Sequence variants of an antibody Fv modelled against a Nostoc RNase III domain

Target, the RNase III domain of Ribonuclease 3 1 from Nostoc sp.: MYKLLMFRDDKLLRRALTHRSYVNENPEEGEHNERLEFLGDAILNFLSGEYLYRSHPDRGEDELTRRRSALVDEKQLAKFAIEVGLDFKMRLGKGAIRDGGYQNPNLLSSTFEAVIGAYYLDNN

Starting Fv: VH: QVQLVQSGAEVKKPGASVKVSCKASGYTFTNHDMHWVRQAPGQGLEWMGRIIGAGAITKYAPRLQDRVTMTRDTSTSTVYMELSSLRSEDTAVYYCARLLKAGEKEDPYWGQGTTVTVSS VL: DVVMTQSPLSLPVTLGQPASISCKSSQSLVNLNGINGLNWFQQRPGQSPRRLIYEASNRASGVPDRFSGSGSGTDFTLKISRVEAEDVGVYYCMQGLQAPLTFGQGTRLEIK

In silico complex, binder last:
Amino acid sequence: MYKLLMFRDDKLLRRALTHRSYVNENPEEGEHNERLEFLGDAILNFLSGEYLYRSHPDRGEDELTRRRSALVDEKQLAKFAIEVGLDFKMRLGKGAIRDGGYQNPNLLSSTFEAVIGAYYLDNN
Amino acid sequence: QVQLVQSGAEVKKPGASVKVSCKASGYTFTNHDMHWVRQAPGQGLEWMGRIIGAGAITKYAPRLQDRVTMTRDTSTSTVYMELSSLRSEDTAVYYCARLLKAGEKEDPYWGQGTTVTVSS
Amino acid sequence: DVVMTQSPLSLPVTLGQPASISCKSSQSLVNLNGINGLNWFQQRPGQSPRRLIYEASNRASGVPDRFSGSGSGTDFTLKISRVEAEDVGVYYCMQGLQAPLTFGQGTRLEIK
Repeated sequence: MYKLLMFRDDKLLRRALTHRSYVNENPEEGEHNERLEFLGDAILNFLSGEYLYRSHPDRGEDELTRRRSALVDEKQLAKFAIEVGLDFKMRLGKGAIRDGGYQNPNLLSSTFEAVIGAYYLDNN
Repeated sequence: QVQLVQSGAEVKKPGASVKVSCKASGYTFTNHDMHWVRQAPGQGLEWMGRIIGAGAITKYAPRLQDRVTMTRDTSTSTVYMELSSLRSEDTAVYYCARLLKAGEKEDPYWGQGTTVTVSS
Repeated sequence: DVVMTQSPLSLPVTLGQPASISCKSSQSLVNLNGINGLNWFQQRPGQSPRRLIYEASNRASGVPDRFSGSGSGTDFTLKISRVEAEDVGVYYCMQGLQAPLTFGQGTRLEIK
């Protein structure tokens, strides 16, 4: 299985996979994944920026910024989410499911960022 | 009424490609995945992959990844599956299906199947 | 990949008698919501598959109550309390927990 989904703290992974709509319908679940998404977004921007800086020492900041944006855009992150199977693991409320939440690129990308944030916390 | 209507049977030679269509009706096309499953004569079911209607994002079975392409047309609510470099082992009935994930309670729907025969 | 193993692969049954089909998975099918991602499908001769059971034990709409599913984790069972002539066909378990979705080999049910 993908290392990104191998957690010491399974509750942290569960939180990363838990959308606000699920918590709205299941208040005893606790916290949804939005704070983890915030953390994951920062981590992805850092790591992609570091990679581009090192890999393209002769490229200007404008080009590096444009390349970083493409690496972490919603469509790309949704594709990564599907690759690791997050659409099978996301915890969504019934309304979100009815509205096609498992197929929603925004929810998929947000969940991927949350898993990155959670993975970081679980390993650091 | 949810309906999945597939294109007709095809006979192909080894090395050719085939493109099967699946027209969906009776539901919001972009709210559901479309899966492709095939069944060789006298054999079981093999999942080939799926396409997500909203973003055209695909996931393919590793065994077929290099030869299968799935696309969709939201204006006609139609999904296409193309399999290239055909071999005799690809002779099968190909189904499109709206399969559901754990936690989804609606019934799945299957197309009628499309027979693809690969022979010299 | 999650390997799904069915037994028996051939199941001759006398009309009116019970039938039981086993499905084992190579890993747990319990998702993070505690739901088993195990489905049972029936394929009658010449037809597309039809879902009988979802989430291991819930009958799909229009499925007669003589069909029941049980099990959790890695071990699952489909039972038919009294086999009828219309039950002839091949039965597949399928895991819907992760891609690639995988099916058991199928169990061919026949009337003796």

Binder residues are prefixed VH or VL, and unprefixed residues belong to the target. Numbering runs sequentially along each chain. The starting Fv covers helical target residues, including Ala78, Lys79, Ile82, Glu83, Asp87 and Phe88, and the loop residues Arg91, Gly100, Tyr102 and Gln103, a site that mixes nonpolar and charged surface. All structures and binding outcomes here are predictions, with no experimental measurements behind them.

The first variant, VL p.Leu32Asp, replaces a CDR-L1 leucine that rests against target Leu17. Modelled in complex with the target, it is seemingly no different as a binder, and the start remains the running best. The aspartate only grazes Leu17, Lys89 and Arg91, and VL Asn33 stops packing against Arg91. The leucine contact therefore appears dispensable.

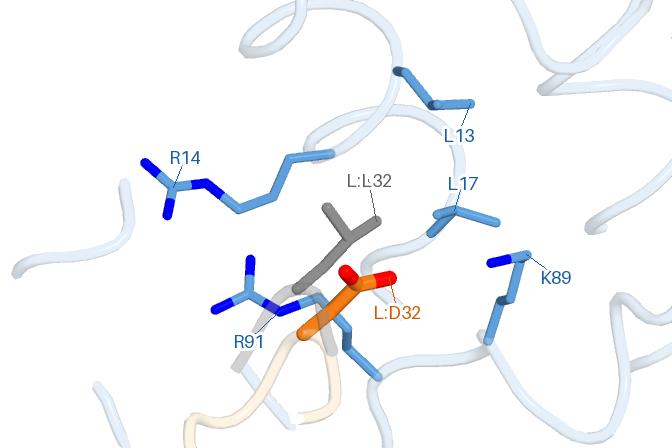
VL p.Leu32Asp, with the old side chain in gray, the new one in orange, and target residues including Leu17, Lys89 and Arg91 in blue. Only one of the repeated predictions is pictured each time, with dashes for its possible hydrogen bonds; the text goes by what most predictions agree on, which may be fewer bonds.

VH p.Gly103Arg alters a CDR-H3 glycine that lightly touches target Ile97. The variant probably binds far less strongly and is set aside. It cannot be placed reliably on the target, so its contacts are unknown. The loop may need the small size or backbone freedom of glycine.

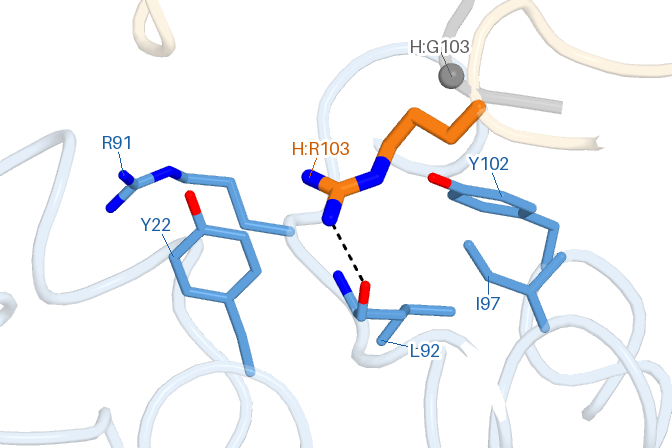
VH p.Gly103Arg, shown with target Tyr22, Arg91, Ile97 and Tyr102.

VL p.Asn33Tyr replaces a CDR-L1 asparagine that lies against target Arg91 and hydrogen-bonds to it. Modelling suggests that the binder loses affinity, so asparagine stays. No dependable pose emerges, but a bulky ring may be unable to reproduce the short amide's hydrogen bond.

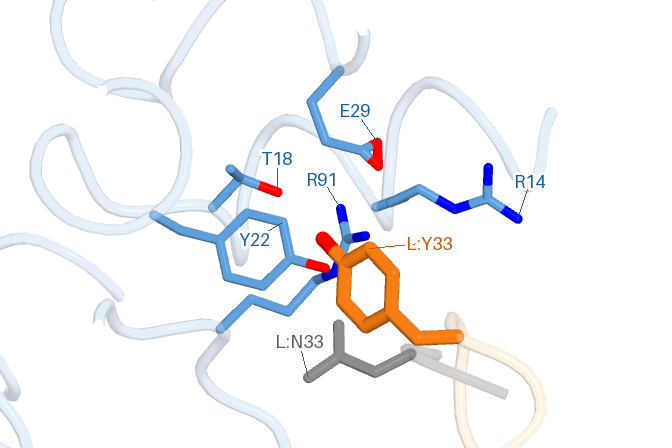
VL p.Asn33Tyr laid onto the earlier design's pose, with target Arg14, Tyr22 and Arg91.

VH p.Ile52Ala and VH p.Lys101Pro are made together. The CDR-H2 isoleucine contacts target Ile82 and Gln103, while the CDR-H3 lysine lies along Asp87, Phe88 and Tyr102 and forms a salt bridge with Asp87. The double mutant should bind far less avidly than the running best and is dropped. Its placement is uncertain. Both mutations shorten contacting side chains, and proline also removes a charge and constrains the backbone, so either could be responsible.

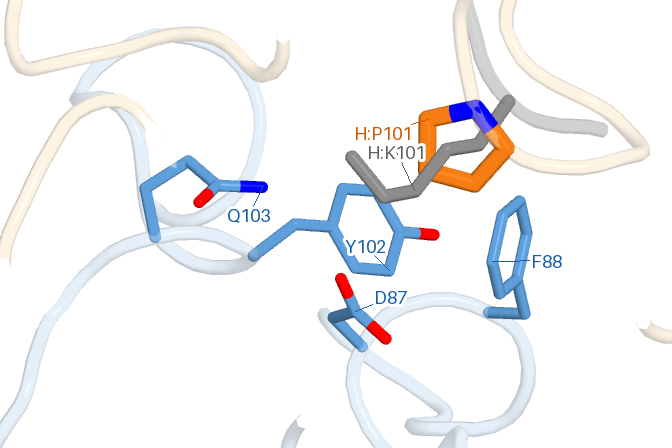
VH p.Lys101Pro, shown with target Asp87, Phe88, Tyr102 and Gln103.

VL p.Gln98Arg changes a CDR-L3 glutamine in marginal contact with target Phe88. In the modelled complex the variant is seemingly a much weaker binder, and it is not kept. There is no trustworthy pose to explain the loss, although a longer, positive side chain may be hard to accommodate here.

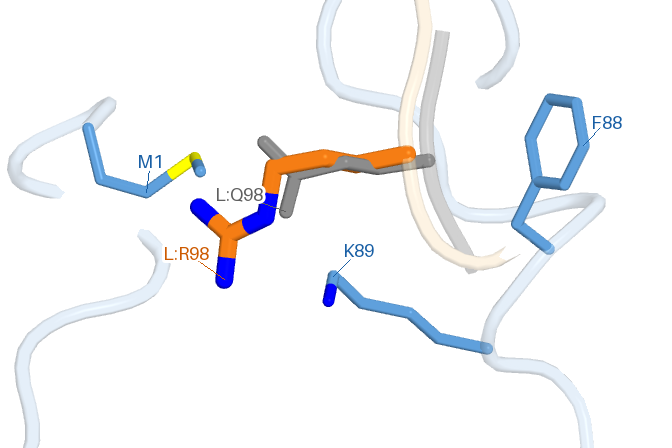
VL p.Gln98Arg laid onto the earlier design's pose, with target Met1, Phe88 and Lys89.

VL p.Gly96Asn adds a side chain to a CDR-L3 position that scarcely reaches target Phe88. This variant probably binds much more strongly, and it becomes the running best. The asparagine also makes little contact with Phe88, while VL Leu32 takes over from VL Asn33 in packing against Arg91. These contacts do not explain so large a gain, which may come from a steadier loop conformation.

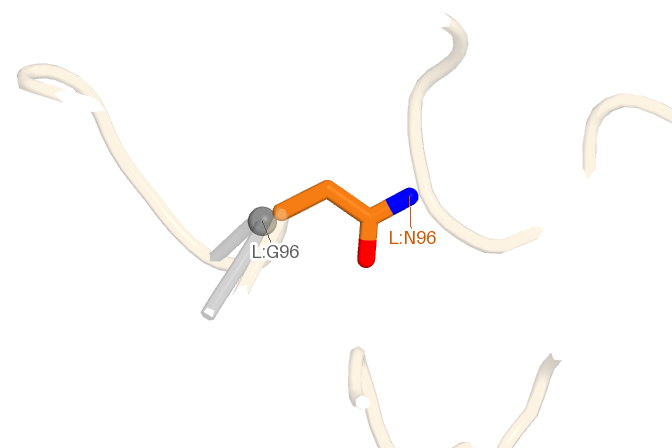
VL p.Gly96Asn, with no target residue near enough to be drawn.

VH p.Ile57Leu exchanges a CDR-H2 residue that sits on target Ala78, Lys79 and Ile82. Modelling suggests a gain in affinity, and the mutation is carried forward. Leucine touches the same residues, so moving the side-chain branch outward perhaps gives a closer fit to this helix.

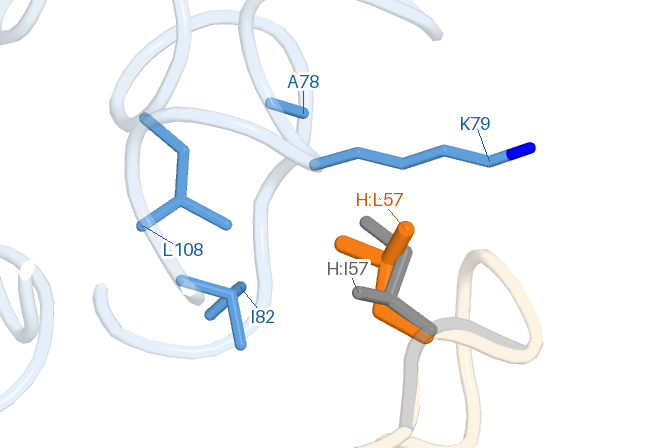
VH p.Ile57Leu, shown with target Ala78, Lys79, Ile82 and Leu108.

The next variant pairs VH p.Arg50Ile with VH p.Ala102Met. The CDR-H2 arginine forms a salt bridge with target Asp87, and the CDR-H3 alanine has no persistent target contact. The mutant is expected to bind more avidly than the running best, which it replaces. VH Ile50 just brushes Phe88, and VH Met102 makes a backbone hydrogen bond to Tyr102. Target Gln103 gains packing from VH Asp33 and a hydrogen bond from VH Glu104, and VH Asp33 is no longer near the like charge of Asp87. These adjustments plausibly outweigh the lost salt bridge, though neither mutation can be credited alone.

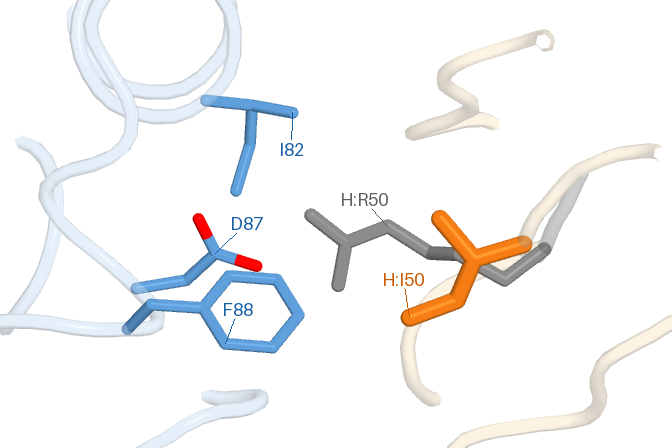
VH p.Arg50Ile, shown with target Ile82, Asp87 and Phe88.

VL p.Ala99Arg enlarges a CDR-L3 alanine that rests on target Phe88. As modelled, the variant is seemingly a far weaker binder, and alanine is retained. The arginine keeps the Phe88 contact and adds a salt bridge with Asp87 and a hydrogen bond to the Ile82 backbone. However, VH Asp33 is again close to Asp87, VH Leu57 leaves Ala78, and VH Lys59 trades its hydrogen bond to the Glu83 backbone for a salt bridge with that residue. Making room for arginine apparently costs more than its new bonds return.

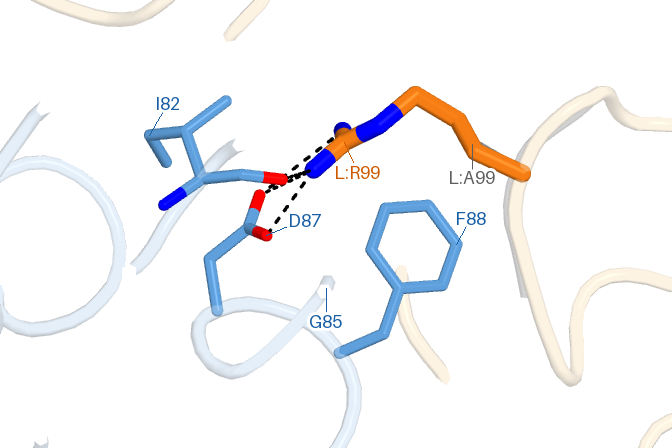
VL p.Ala99Arg, shown with target Ile82, Gly85, Asp87 and Phe88.

VH p.Asn31Asp and VL p.Leu101Ile alter a CDR-H1 contact with target Gly100 and a CDR-L3 contact with Phe88, respectively. The variant probably binds much less strongly and is discarded. VL Ile101 still meets Phe88, but the pose shifts and VH Asp31 only skims Met6. VH Asp33 loses its hydrogen bond to Gln103, and VH Lys101 its packing against Asp87 and Tyr102. The added negative charge, the altered branching or both could be the cause.

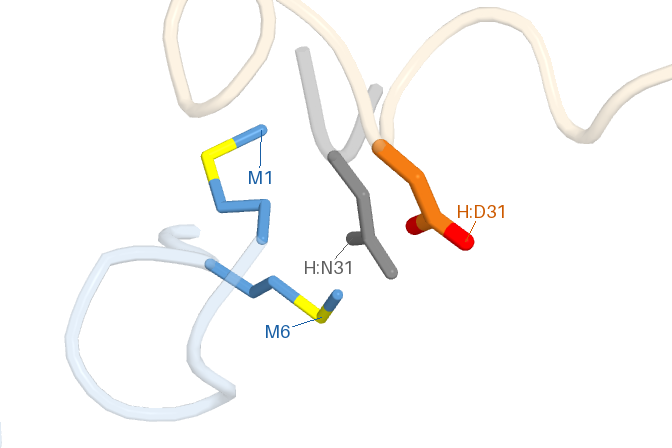
VH p.Asn31Asp with target Met1 and Met6, the old binder laid onto the new pose.

VH p.Lys101His replaces the lysine that pairs with target Asp87 and lies against Phe88 and Tyr102. Modelling suggests that affinity falls, so lysine stays. The Fv adopts a different pose, in which histidine keeps only the Phe88 contact. Being shorter and mostly uncharged, it may be unable to engage Asp87 and both rings at once.

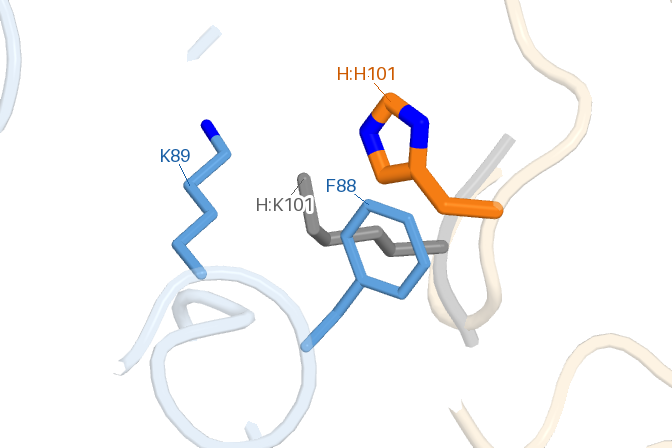
VH p.Lys101His with target Phe88 and Lys89, the old binder laid onto the new pose.

VH p.Asn31Lys and VH p.Gly53Pro change the asparagine against target Gly100 and a CDR-H2 glycine that grazes Gln103. By prediction, this mutant should bind more avidly than the running best, and both mutations are kept. VH Lys31 lies against Asp99. VH Pro53 has no lasting target contact, but its neighbour VH Ala54 now meets Pro105. Lysine may suit the acidic surface and proline may preorganize the loop, but their effects are not separated.

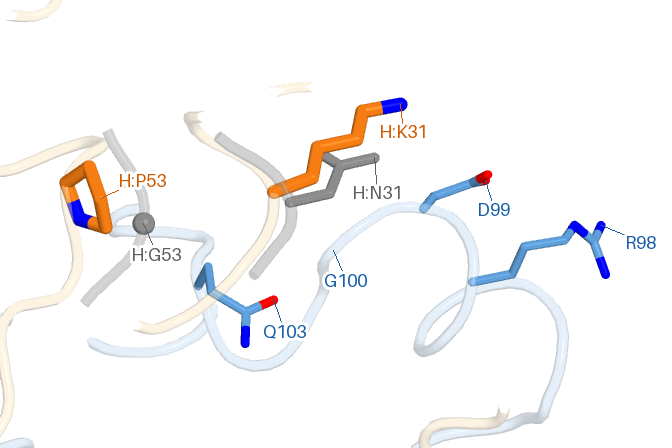
VH p.Asn31Lys and VH p.Gly53Pro, shown with target Arg98, Asp99, Gly100 and Gln103.

VH p.Asp33Gln is combined with VH p.Lys101Tyr. The CDR-H1 aspartate packs against and hydrogen-bonds to target Gln103, and the lysine spans Asp87, Phe88 and Tyr102. The variant probably binds about as strongly, leaving the running best unchanged. Glutamine keeps the hydrogen bond without the packing. Tyrosine covers the same residues as lysine, with a hydrogen bond to Asp87 in place of the salt bridge. Reach and a polar tip may thus matter more than charge, although the two mutations could offset each other.

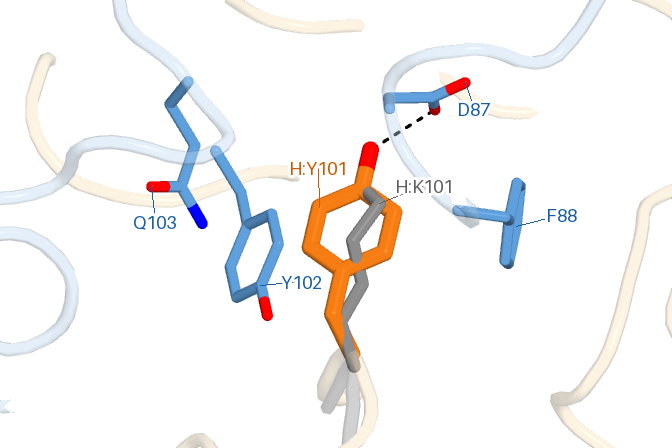
VH p.Lys101Tyr, shown with target Asp87, Phe88, Tyr102 and Gln103.

VH p.His32Thr replaces a CDR-H1 histidine that only brushes target Gln103. Modelling suggests a loss of affinity, and the mutation is not adopted. Threonine makes no consistent target contact, VH Lys31 leaves Asp99, and VL Leu32 loses a backbone hydrogen bond to Arg14. The histidine may act indirectly, by supporting its loop and the seating of the Fv.

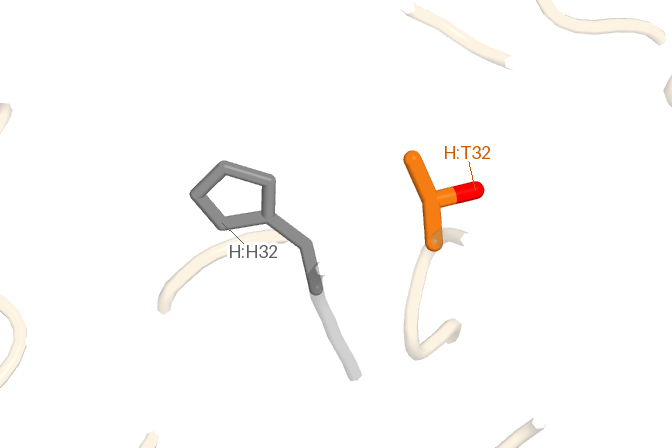
VH p.His32Thr, the old binder laid onto the new pose, with no target residue near enough to be drawn.

The best design overall carries VH p.Asn31Lys, p.Arg50Ile, p.Gly53Pro, p.Ile57Leu and p.Ala102Met, together with VL p.Gly96Asn. It is predicted to bind far more strongly than the start, and its interface is modelled with confidence.

Final Fv: VH: QVQLVQSGAEVKKPGASVKVSCKASGYTFTKHDMHWVRQAPGQGLEWMGIIIPAGALTKYAPRLQDRVTMTRDTSTSTVYMELSSLRSEDTAVYYCARLLKMGEKEDPYWGQGTTVTVSS VL: DVVMTQSPLSLPVTLGQPASISCKSSQSLVNLNGINGLNWFQQRPGQSPRRLIYEASNRASGVPDRFSGSGSGTDFTLKISRVEAEDVGVYYCMQNLQAPLTFGQGTRLEIK

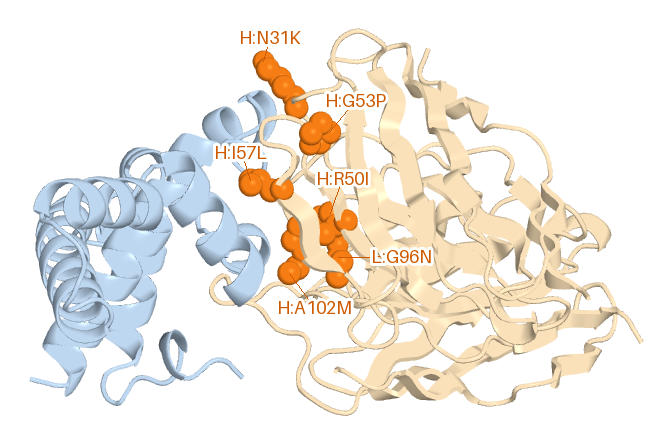
The final complex, with the target in pale blue, the binder in pale orange and side chains that differ from the start as orange spheres.

The predictions favor aliphatic side chains on the target's nonpolar patches: VH Ile52 and VH Leu57 around Ile82, and VL Ala99 and VL Leu101 on Phe88. VH position 101 appears to need a long, polar-tipped side chain that reaches Asp87, Phe88 and Tyr102, such as lysine or possibly tyrosine. Hydrogen bonds surround this core, from VH Asp33 and VH Glu104 to Gln103, VH Lys59 to the Glu83 backbone, and VL Asn33 to Tyr22 and Arg91. Also favored are VL Asn96 and VH His32, despite their scant contact, and the pairs VH Ile50 with VH Met102 and VH Lys31 with VH Pro53.

The predictions disfavor arginine at VH 103, VL 98 or VL 99, tyrosine at VL 33, histidine at VH 101 and threonine at VH 32, as well as VH Ala52 with VH Pro101 and VH Asp31 with VL Ile101. On this target they favor preserving the fit of the whole interface over adding a salt bridge that disturbs it.